# Side-chain changes in a minibinder against a Micrococcales PfkB domain protein

Target sequence: MVVVGDVMLDRDVDGTVERLSPDGPAPVLDVTGTRESPGGAGLAALLCAGSGARATLVAPVAVDEAGHRLTAGLTGRVDLLALPHRGATCTKTRVRSQAQPGS

Starting binder sequence: RNRIYIFLDDDDDDDDGPVFFEADDDDDPYILVFFSNDVSDDILKAILSYVKLLIAKYPNAKIEFKLTKKQYASYLRIIQ

Structure prediction before any mutation:
Amino acid sequence: MVVVGDVMLDRDVDGTVERLSPDGPAPVLDVTGTRESPGGAGLAALLCAGSGARATLVAPVAVDEAGHRLTAGLTGRVDLLALPHRGATCTKTRVRSQAQPGS
Amino acid sequence: RNRIYIFLDDDDDDDDGPVFFEADDDDDPYILVFFSNDVSDDILKAILSYVKLLIAKYPNAKIEFKLTKKQYASYLRIIQ
Repeated sequence: MVVVGDVMLDRDVDGTVERLSPDGPAPVLDVTGTRESPGGAGLAALLCAGSGARATLVAPVAVDEAGHRLTAGLTGRVDLLALPHRGATCTKTRVRSQAQPGS
Repeated sequence: RNRIYIFLDDDDDDDDGPVFFEADDDDDPYILVFFSNDVSDDILKAILSYVKLLIAKYPNAKIEFKLTKKQYASYLRIIQ
């Protein structure tokens, strides 16, 4: 199976707003985790590979740090055919704020 | 001749359910083409130009496109 499309680097930054520092000027975001994964056509190709199908992904991949991370996340999981990309890699950052589970 | 299926999505729909693909056990390649809603025009054109080559190279391929209406207009301009 061949998947063709655009890929982006999805970043989920999980954090909590714990409390305002009494000495600080602004709320403190406590980052509890950062997750990066291939998105767009990259995610579709990974899902196909996870179902047991042999997946080939054809997508433009920029020569930048995010493009390198995309390649690293895909290599060995799908067959990546990187097309030339002259711009910057699309990175979609999603900041998620969740209440800290208390005890 | 290629079996080409085009599914049009709404531009304001960011997710319309699970990714659909069929298990393929025949000899013909199965090609799925789709783009994010915010894909740049330059990237869209580059990918569709490559797909045009795939269409010519694999005459028996099953090809499914999942496109917004805006992306479909670009498809028509490029694939002709």

The target sequence comes from a carbohydrate kinase PfkB domain-containing protein of Micrococcales, and the binder has 80 residues. All structures, and all gains or losses in binding, are computational estimates rather than measurements.

At the site, the binder's second strand pairs with target V2 and V4 through backbone hydrogen bonds. The following loop meets target D6, and the binder's first helix lies against a largely nonpolar surface that includes target V58, P60 and L83. Each mutant is made from, and compared with, the baseline: the best design so far, initially the starting sequence. Residues belong to the binder unless labelled as the target's.

## 1. V19Q and I31R

Loop residue V19 has no steady target contact, while I31, on the second strand, grazes target V2 and V4. With V19Q and I31R, predicted binding is much weaker, and no reliable complex emerges. A charged arginine may be poorly suited beside two valines, though either change could be responsible.

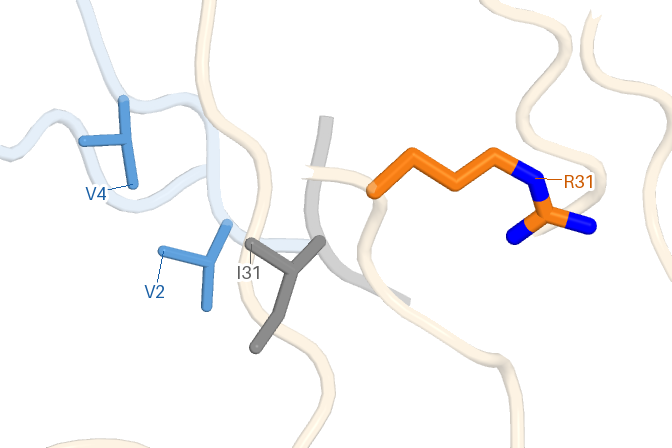
I31R overlaid on the baseline pose near target V2 and V4, with the old side chain gray, the new one orange and target residues blue. The close-ups each come from a single predicted structure, whose polar contacts are dashed; only those that persist from model to model count as bonds in the text.

## 2. Y30W and F35N

Strand residue Y30 rests on target M1 and pairs with the backbone of target V2, and loop residue F35 covers target G5. Y30W with F35N gives far weaker predicted binding and an uncertain placement. Tryptophan may be too bulky, or asparagine too small and polar to cover the glycine.

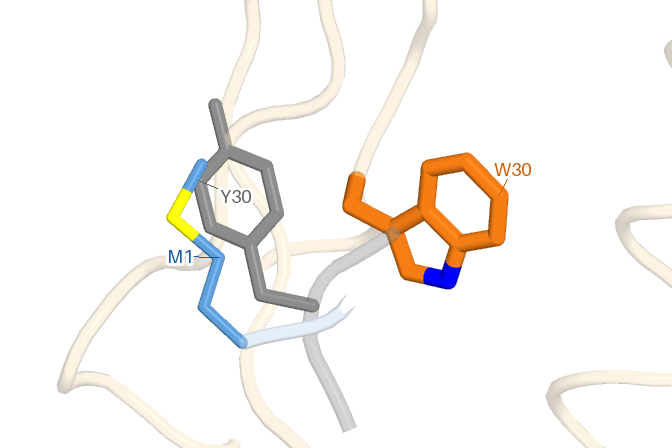
Y30W overlaid on the baseline pose beside target M1.

## 3. L54Q

L54Q changes a first-helix leucine that only brushes target V4. Predicted binding is much weaker, with no dependable bound arrangement. So light a contact hardly explains the loss; leucine may instead support the binder's own hydrophobic core.

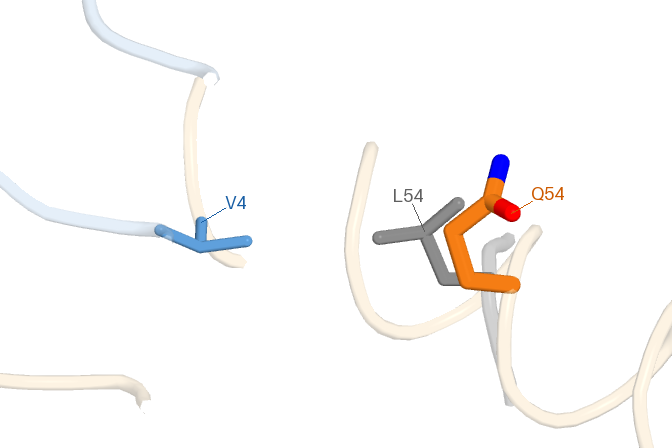
L54Q beside target V4.

## 4. S36H

S36H replaces a loop serine that hydrogen-bonds to target D6 through both backbone and side chain. The mutant is predicted to bind far more weakly and cannot be placed with confidence. A small hydroxyl probably fits against the aspartate where an imidazole ring cannot.

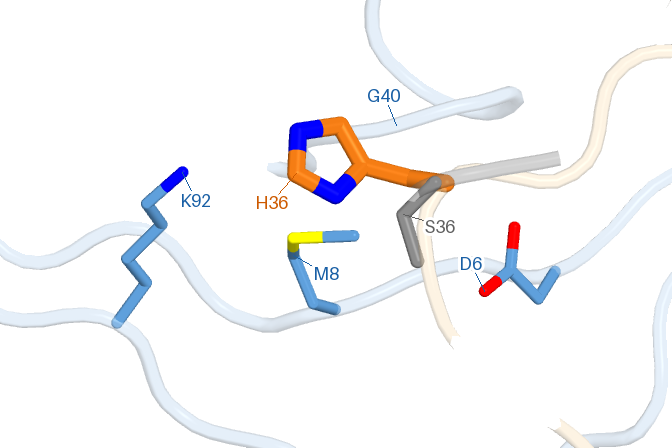
S36H among target D6, M8, G40 and K92.

## 5. V39L and I43A

Loop residue V39 touches target D6, and helix residue I43 sits against target P60 and H85. V39L and I43A together make predicted binding much weaker, leaving the complex unresolved. Alanine likely gives up nonpolar contact, while the longer leucine may crowd the loop.

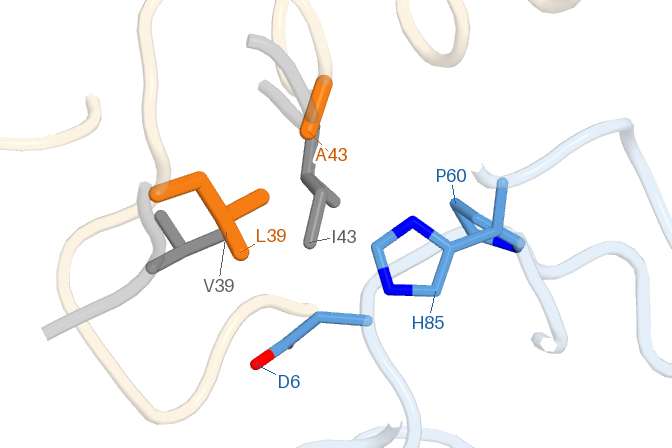
I43A and V39L with target D6, P60 and H85.

## 6. F21I and F34T

F21I alters a loop contact with target M1 and C48. F34T alters a strand residue that pairs with target V4 and lies on target G40, A41 and A44. Predicted binding is weaker, and the docking is uncertain. Threonine may cover this nonpolar patch poorly, but its effect is not isolated.

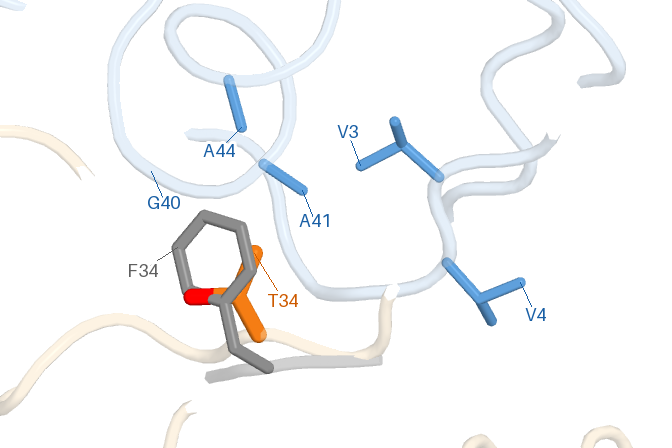
F34T with target V3, V4, G40, A41 and A44.

## 7. L32F

L32F changes the middle of the pairing strand, where leucine touches target M1 and forms backbone hydrogen bonds with target V2 and V4. Predicted binding is stronger, and this mutant becomes the baseline. F32 has the same partners, so the contacts alone do not explain the gain. Its broad ring plausibly fits more closely against the methionine.

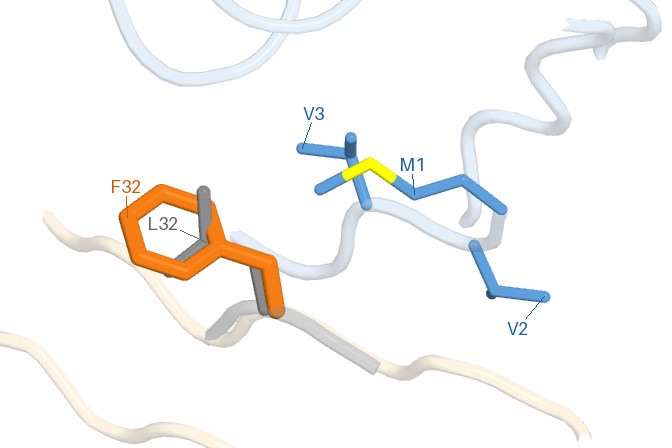
L32F with target M1, V2 and V3.

## 8. F21H and F32I

F21H and F32I replace two rings that touch target M1, with F21 also reaching target C48. The pair weakens predicted binding. H21 makes no lasting target contact, whereas I32 retains the methionine contact and strand pairing. Branched isoleucine may fill the space less well than phenylalanine, although the histidine could contribute.

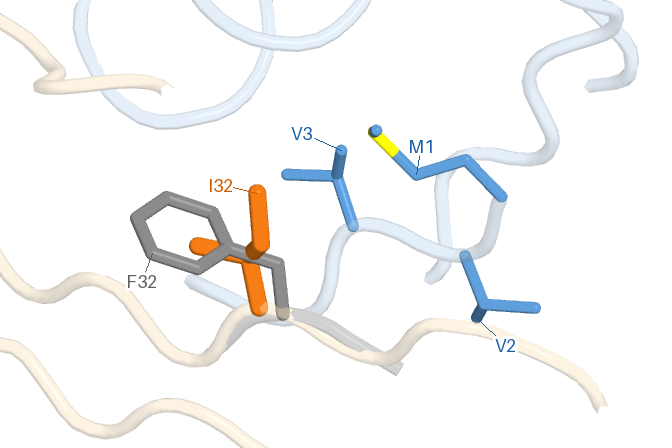
F32I with target M1, V2 and V3.

## 9. F21A and F32Y

The same two phenylalanines beside target M1 now undergo F21A and F32Y. Predicted binding is far weaker, and no trustworthy pose results. The added hydroxyl may be awkward in nonpolar surroundings, or alanine may leave a gap in the packing.

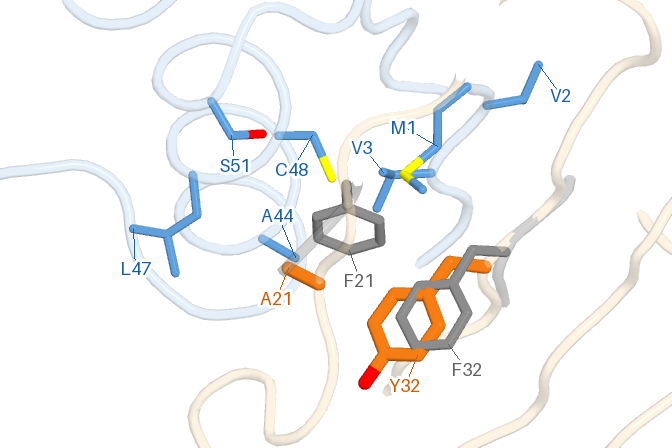
F32Y and F21A with target residues including M1, V2 and C48.

## 10. F21I and Y30D

F21I is now paired with Y30D, at the strand's start; both original rings lie against target M1. Much weaker binding is predicted. I21 only skims that methionine and loses target C48, while D30 keeps its contact with target M1 and its backbone bond to target V2. A carboxylate is probably a poor partner for methionine, even with the pairing intact.

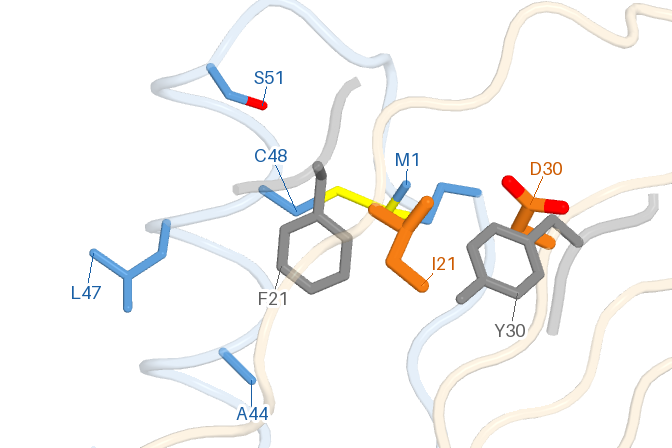
F21I and Y30D with target residues including M1 and C48.

## 11. V39K and I47L

V39 adjoins target D6, and helix residue I47 nestles against target G5, D6 and P60. With V39K and I47L, predicted binding becomes much weaker and the binder's position is unclear. Lysine could in principle pair with the aspartate, but compact, beta-branched shapes may matter more here.

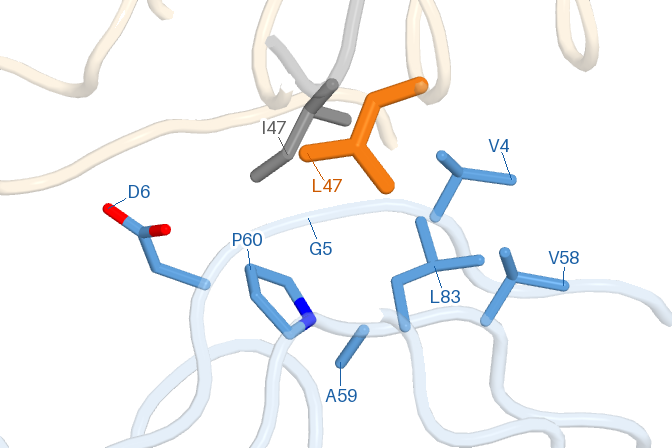
I47L with target residues including G5, D6 and P60.

## 12. F21H and F34L

In the baseline, F21 touches target M1 and C48, while F34 pairs with target V4 and covers target G40 and A41. F21H with F34L yields stronger predicted binding, and both changes carry forward.

L34 keeps the backbone bond and now meets target A41 and A44, while H21 has no stable target partner. Elsewhere, I43 gains contact with target P60 and F35 loses target G5. Leucine may suit the small alanines of the target helix better, though neither change is tested alone.

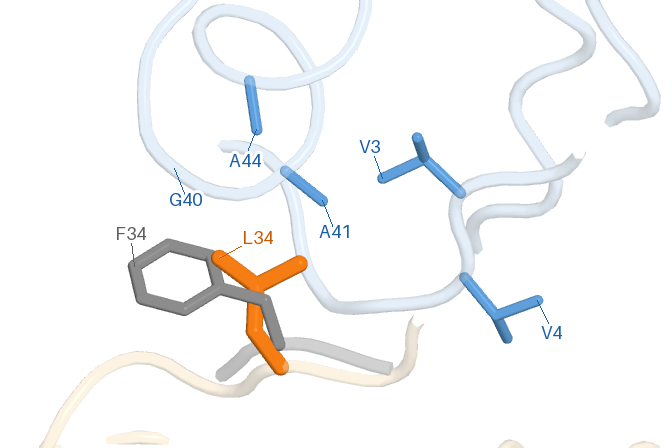
F34L with target V3, V4, G40, A41 and A44.

## 13. P29A and Y30D

P29A changes a loop proline with no consistent target contact, and Y30D changes its neighbour on target M1. Predicted binding is far weaker. D30 still pairs with target V2 but leaves the methionine, which A29 scarcely reaches. F20 gains target L47, F35 regains target G5, and I43 loses target P60. Losing the tyrosine ring, and perhaps proline's rigidity, may shift the whole interface.

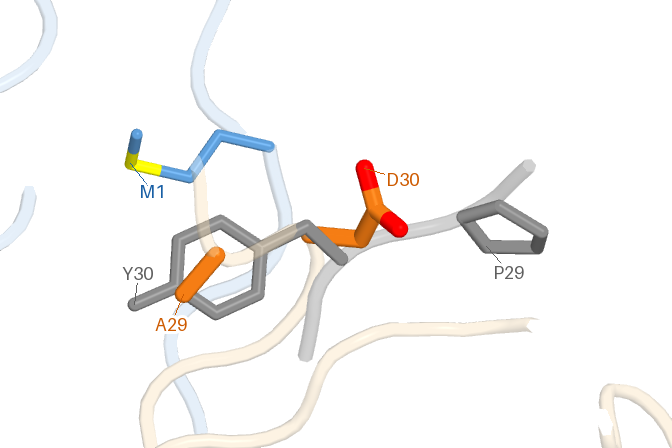
Y30D and P29A beside target M1.

## 14. Y30I and V39H

Y30I and V39H alter side chains lying on target M1 and D6, respectively. The result is much weaker predicted binding, without a well-defined complex. Isoleucine may not replace tyrosine's flat surface, and histidine may be too large for the valine's place.

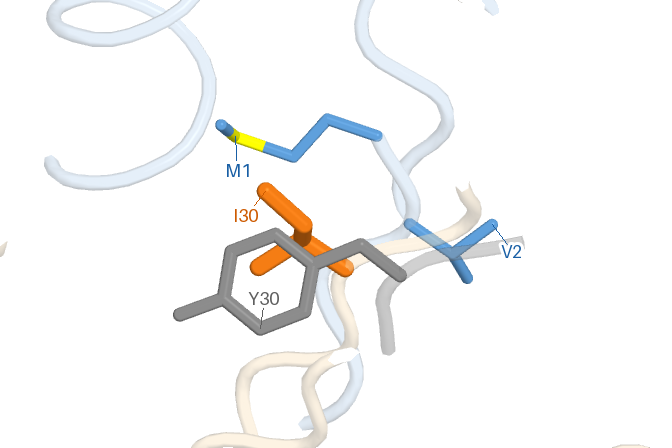
Y30I with target M1 and V2.

## 15. V39K and I43L

V39K changes the valine beside target D6, and I43L reshapes the side chain on target P60 and H85. Binding is predicted to be far weaker, and the bound geometry is unreliable. Every mutant replacing V39 so far fares poorly, suggesting limited room there, but each carries a second change.

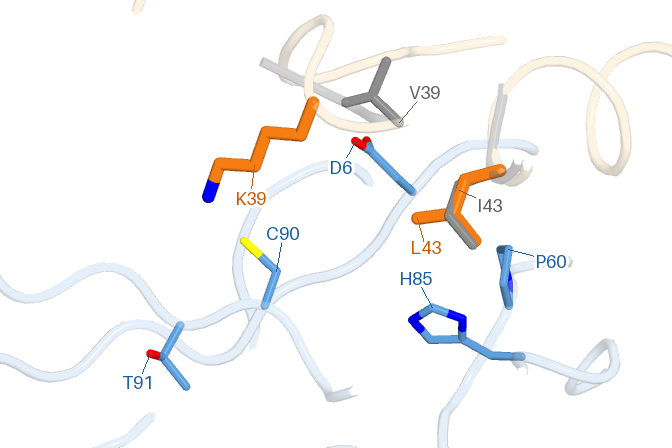
I43L and V39K with target D6, P60, H85, C90 and T91.

## 16. S36T and D38Y

In the loop, S36 hydrogen-bonds to target D6 and D38 forms a salt bridge with target K92. S36T and D38Y strengthen predicted binding, and both enter the baseline.

T36 preserves the hydrogen bonds and adds packing against target D6 and M8. Y38 gives up the salt bridge to lie on target M8 and C90. The added nonpolar contact probably outweighs the lost charge pair, with threonine supplying a methyl group while retaining the hydroxyl. The two contributions cannot be separated.

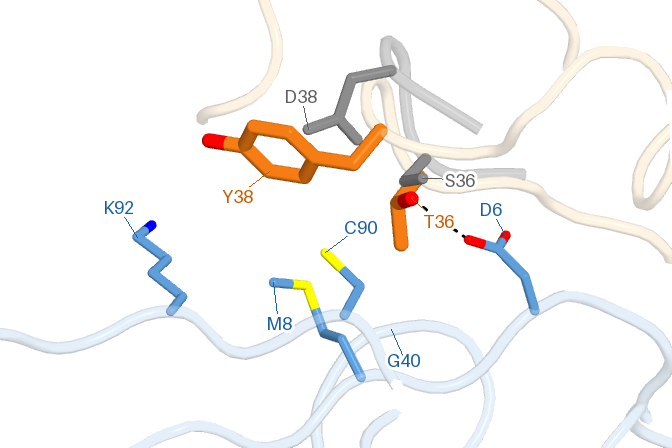
S36T and D38Y with target D6, M8, G40, C90 and K92.

## 17. I43F and L54R

I43F and L54R both fall in the first helix, where I43 meets target P60 and H85 and L54 lightly touches target V4. Predicted binding is much weaker, and no convincing placement is found. The ring may overfill its site, while arginine, like glutamine earlier, may disrupt nonpolar packing around position 54.

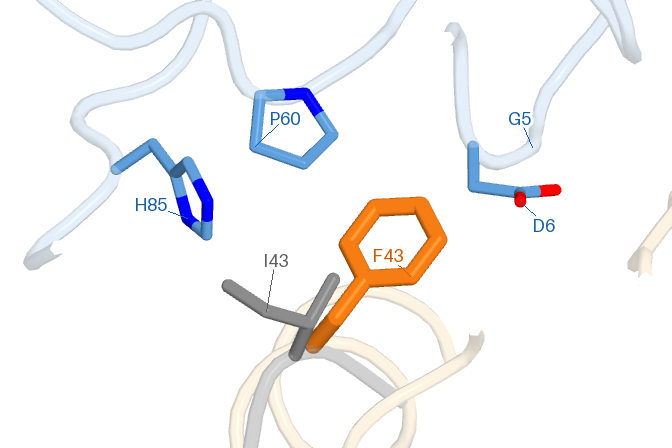
I43F with target G5, D6, P60 and H85.

## 18. L34Y and L54I

L34Y replaces the leucine on target A41 and A44, and L54I the one grazing target V4. Weaker binding is predicted. Y34 maintains strand pairing but trades target A44 for target G40, while I54 remains a marginal contact. Y34 thus resembles the phenylalanine replaced in mutant 12, suggesting that leucine fits better, although I54 may also matter.

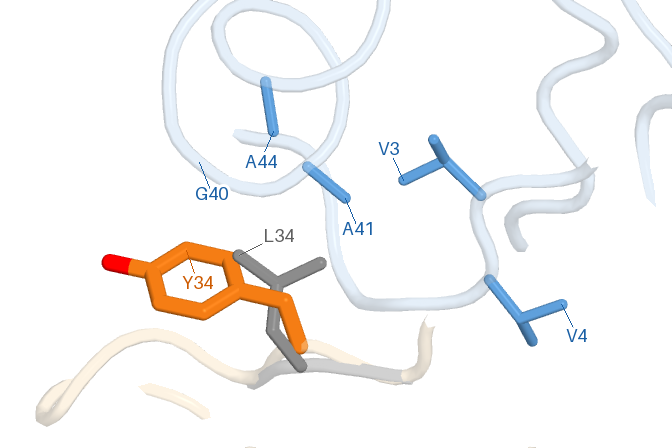
L34Y with target V3, V4, G40, A41 and A44.

## 19. F32L and T36S

F32L and T36S restore two starting residues, where F32 touches target M1 and T36 presses against target D6 and M8. Predicted binding is far weaker. The hydrogen bonds and the contact with target M1 persist, but S36 lacks threonine's packing and L34 loses target A44. Side-chain fit therefore seems to add much that hydrogen bonds alone do not supply.

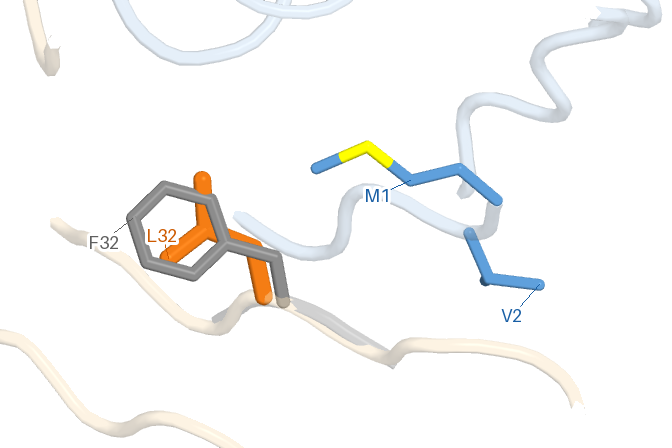
F32L with target M1 and V2.

## The resulting design and the target's preferences

The best design is mutant 16, which carries F21H, L32F, F34L, S36T and D38Y. Its predicted binding is far stronger than that of the starting design, and its interface is modelled with confidence.

Final sequence: RNRIYIFLDDDDDDDDGPVFHEADDDDDPYIFVLFTNYVSDDILKAILSYVKLLIAKYPNAKIEFKLTKKQYASYLRIIQ

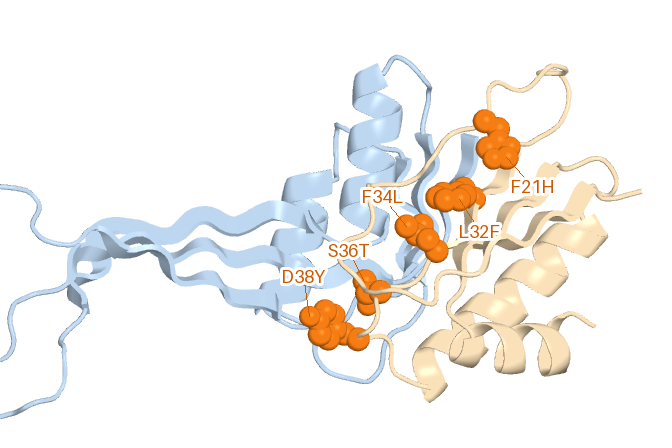
The final complex, with the target pale blue, the binder pale orange and side chains that differ from the start as orange spheres.

The predictions favor a strand paired with target V2 and V4, bearing Y30 and F32 against target M1 and a leucine at position 34 against target A41 and A44. Position 21 need not touch the target; in the final model, F20 covers target M1 and C48. In the loop, they favor F35 over target G5, a small hydroxyl-bearing residue at position 36 for target D6, and the combination of T36 and Y38 around target M8 and C90. Compact V39, I43 and I47 cover the area around target D6 and P60, with Y50 and V51, both untested, extending the nonpolar face.

The predictions disfavor histidine at position 36 and polar residues at position 54. Less certainly, because the changes come in pairs, they also disfavor charges at positions 30, 31 and 39, threonine or tyrosine at position 34, and reshaping Y30, F32, V39, I43 or I47. Overall, they favor keeping the hydrogen bonds and adding closely fitted nonpolar surface around them.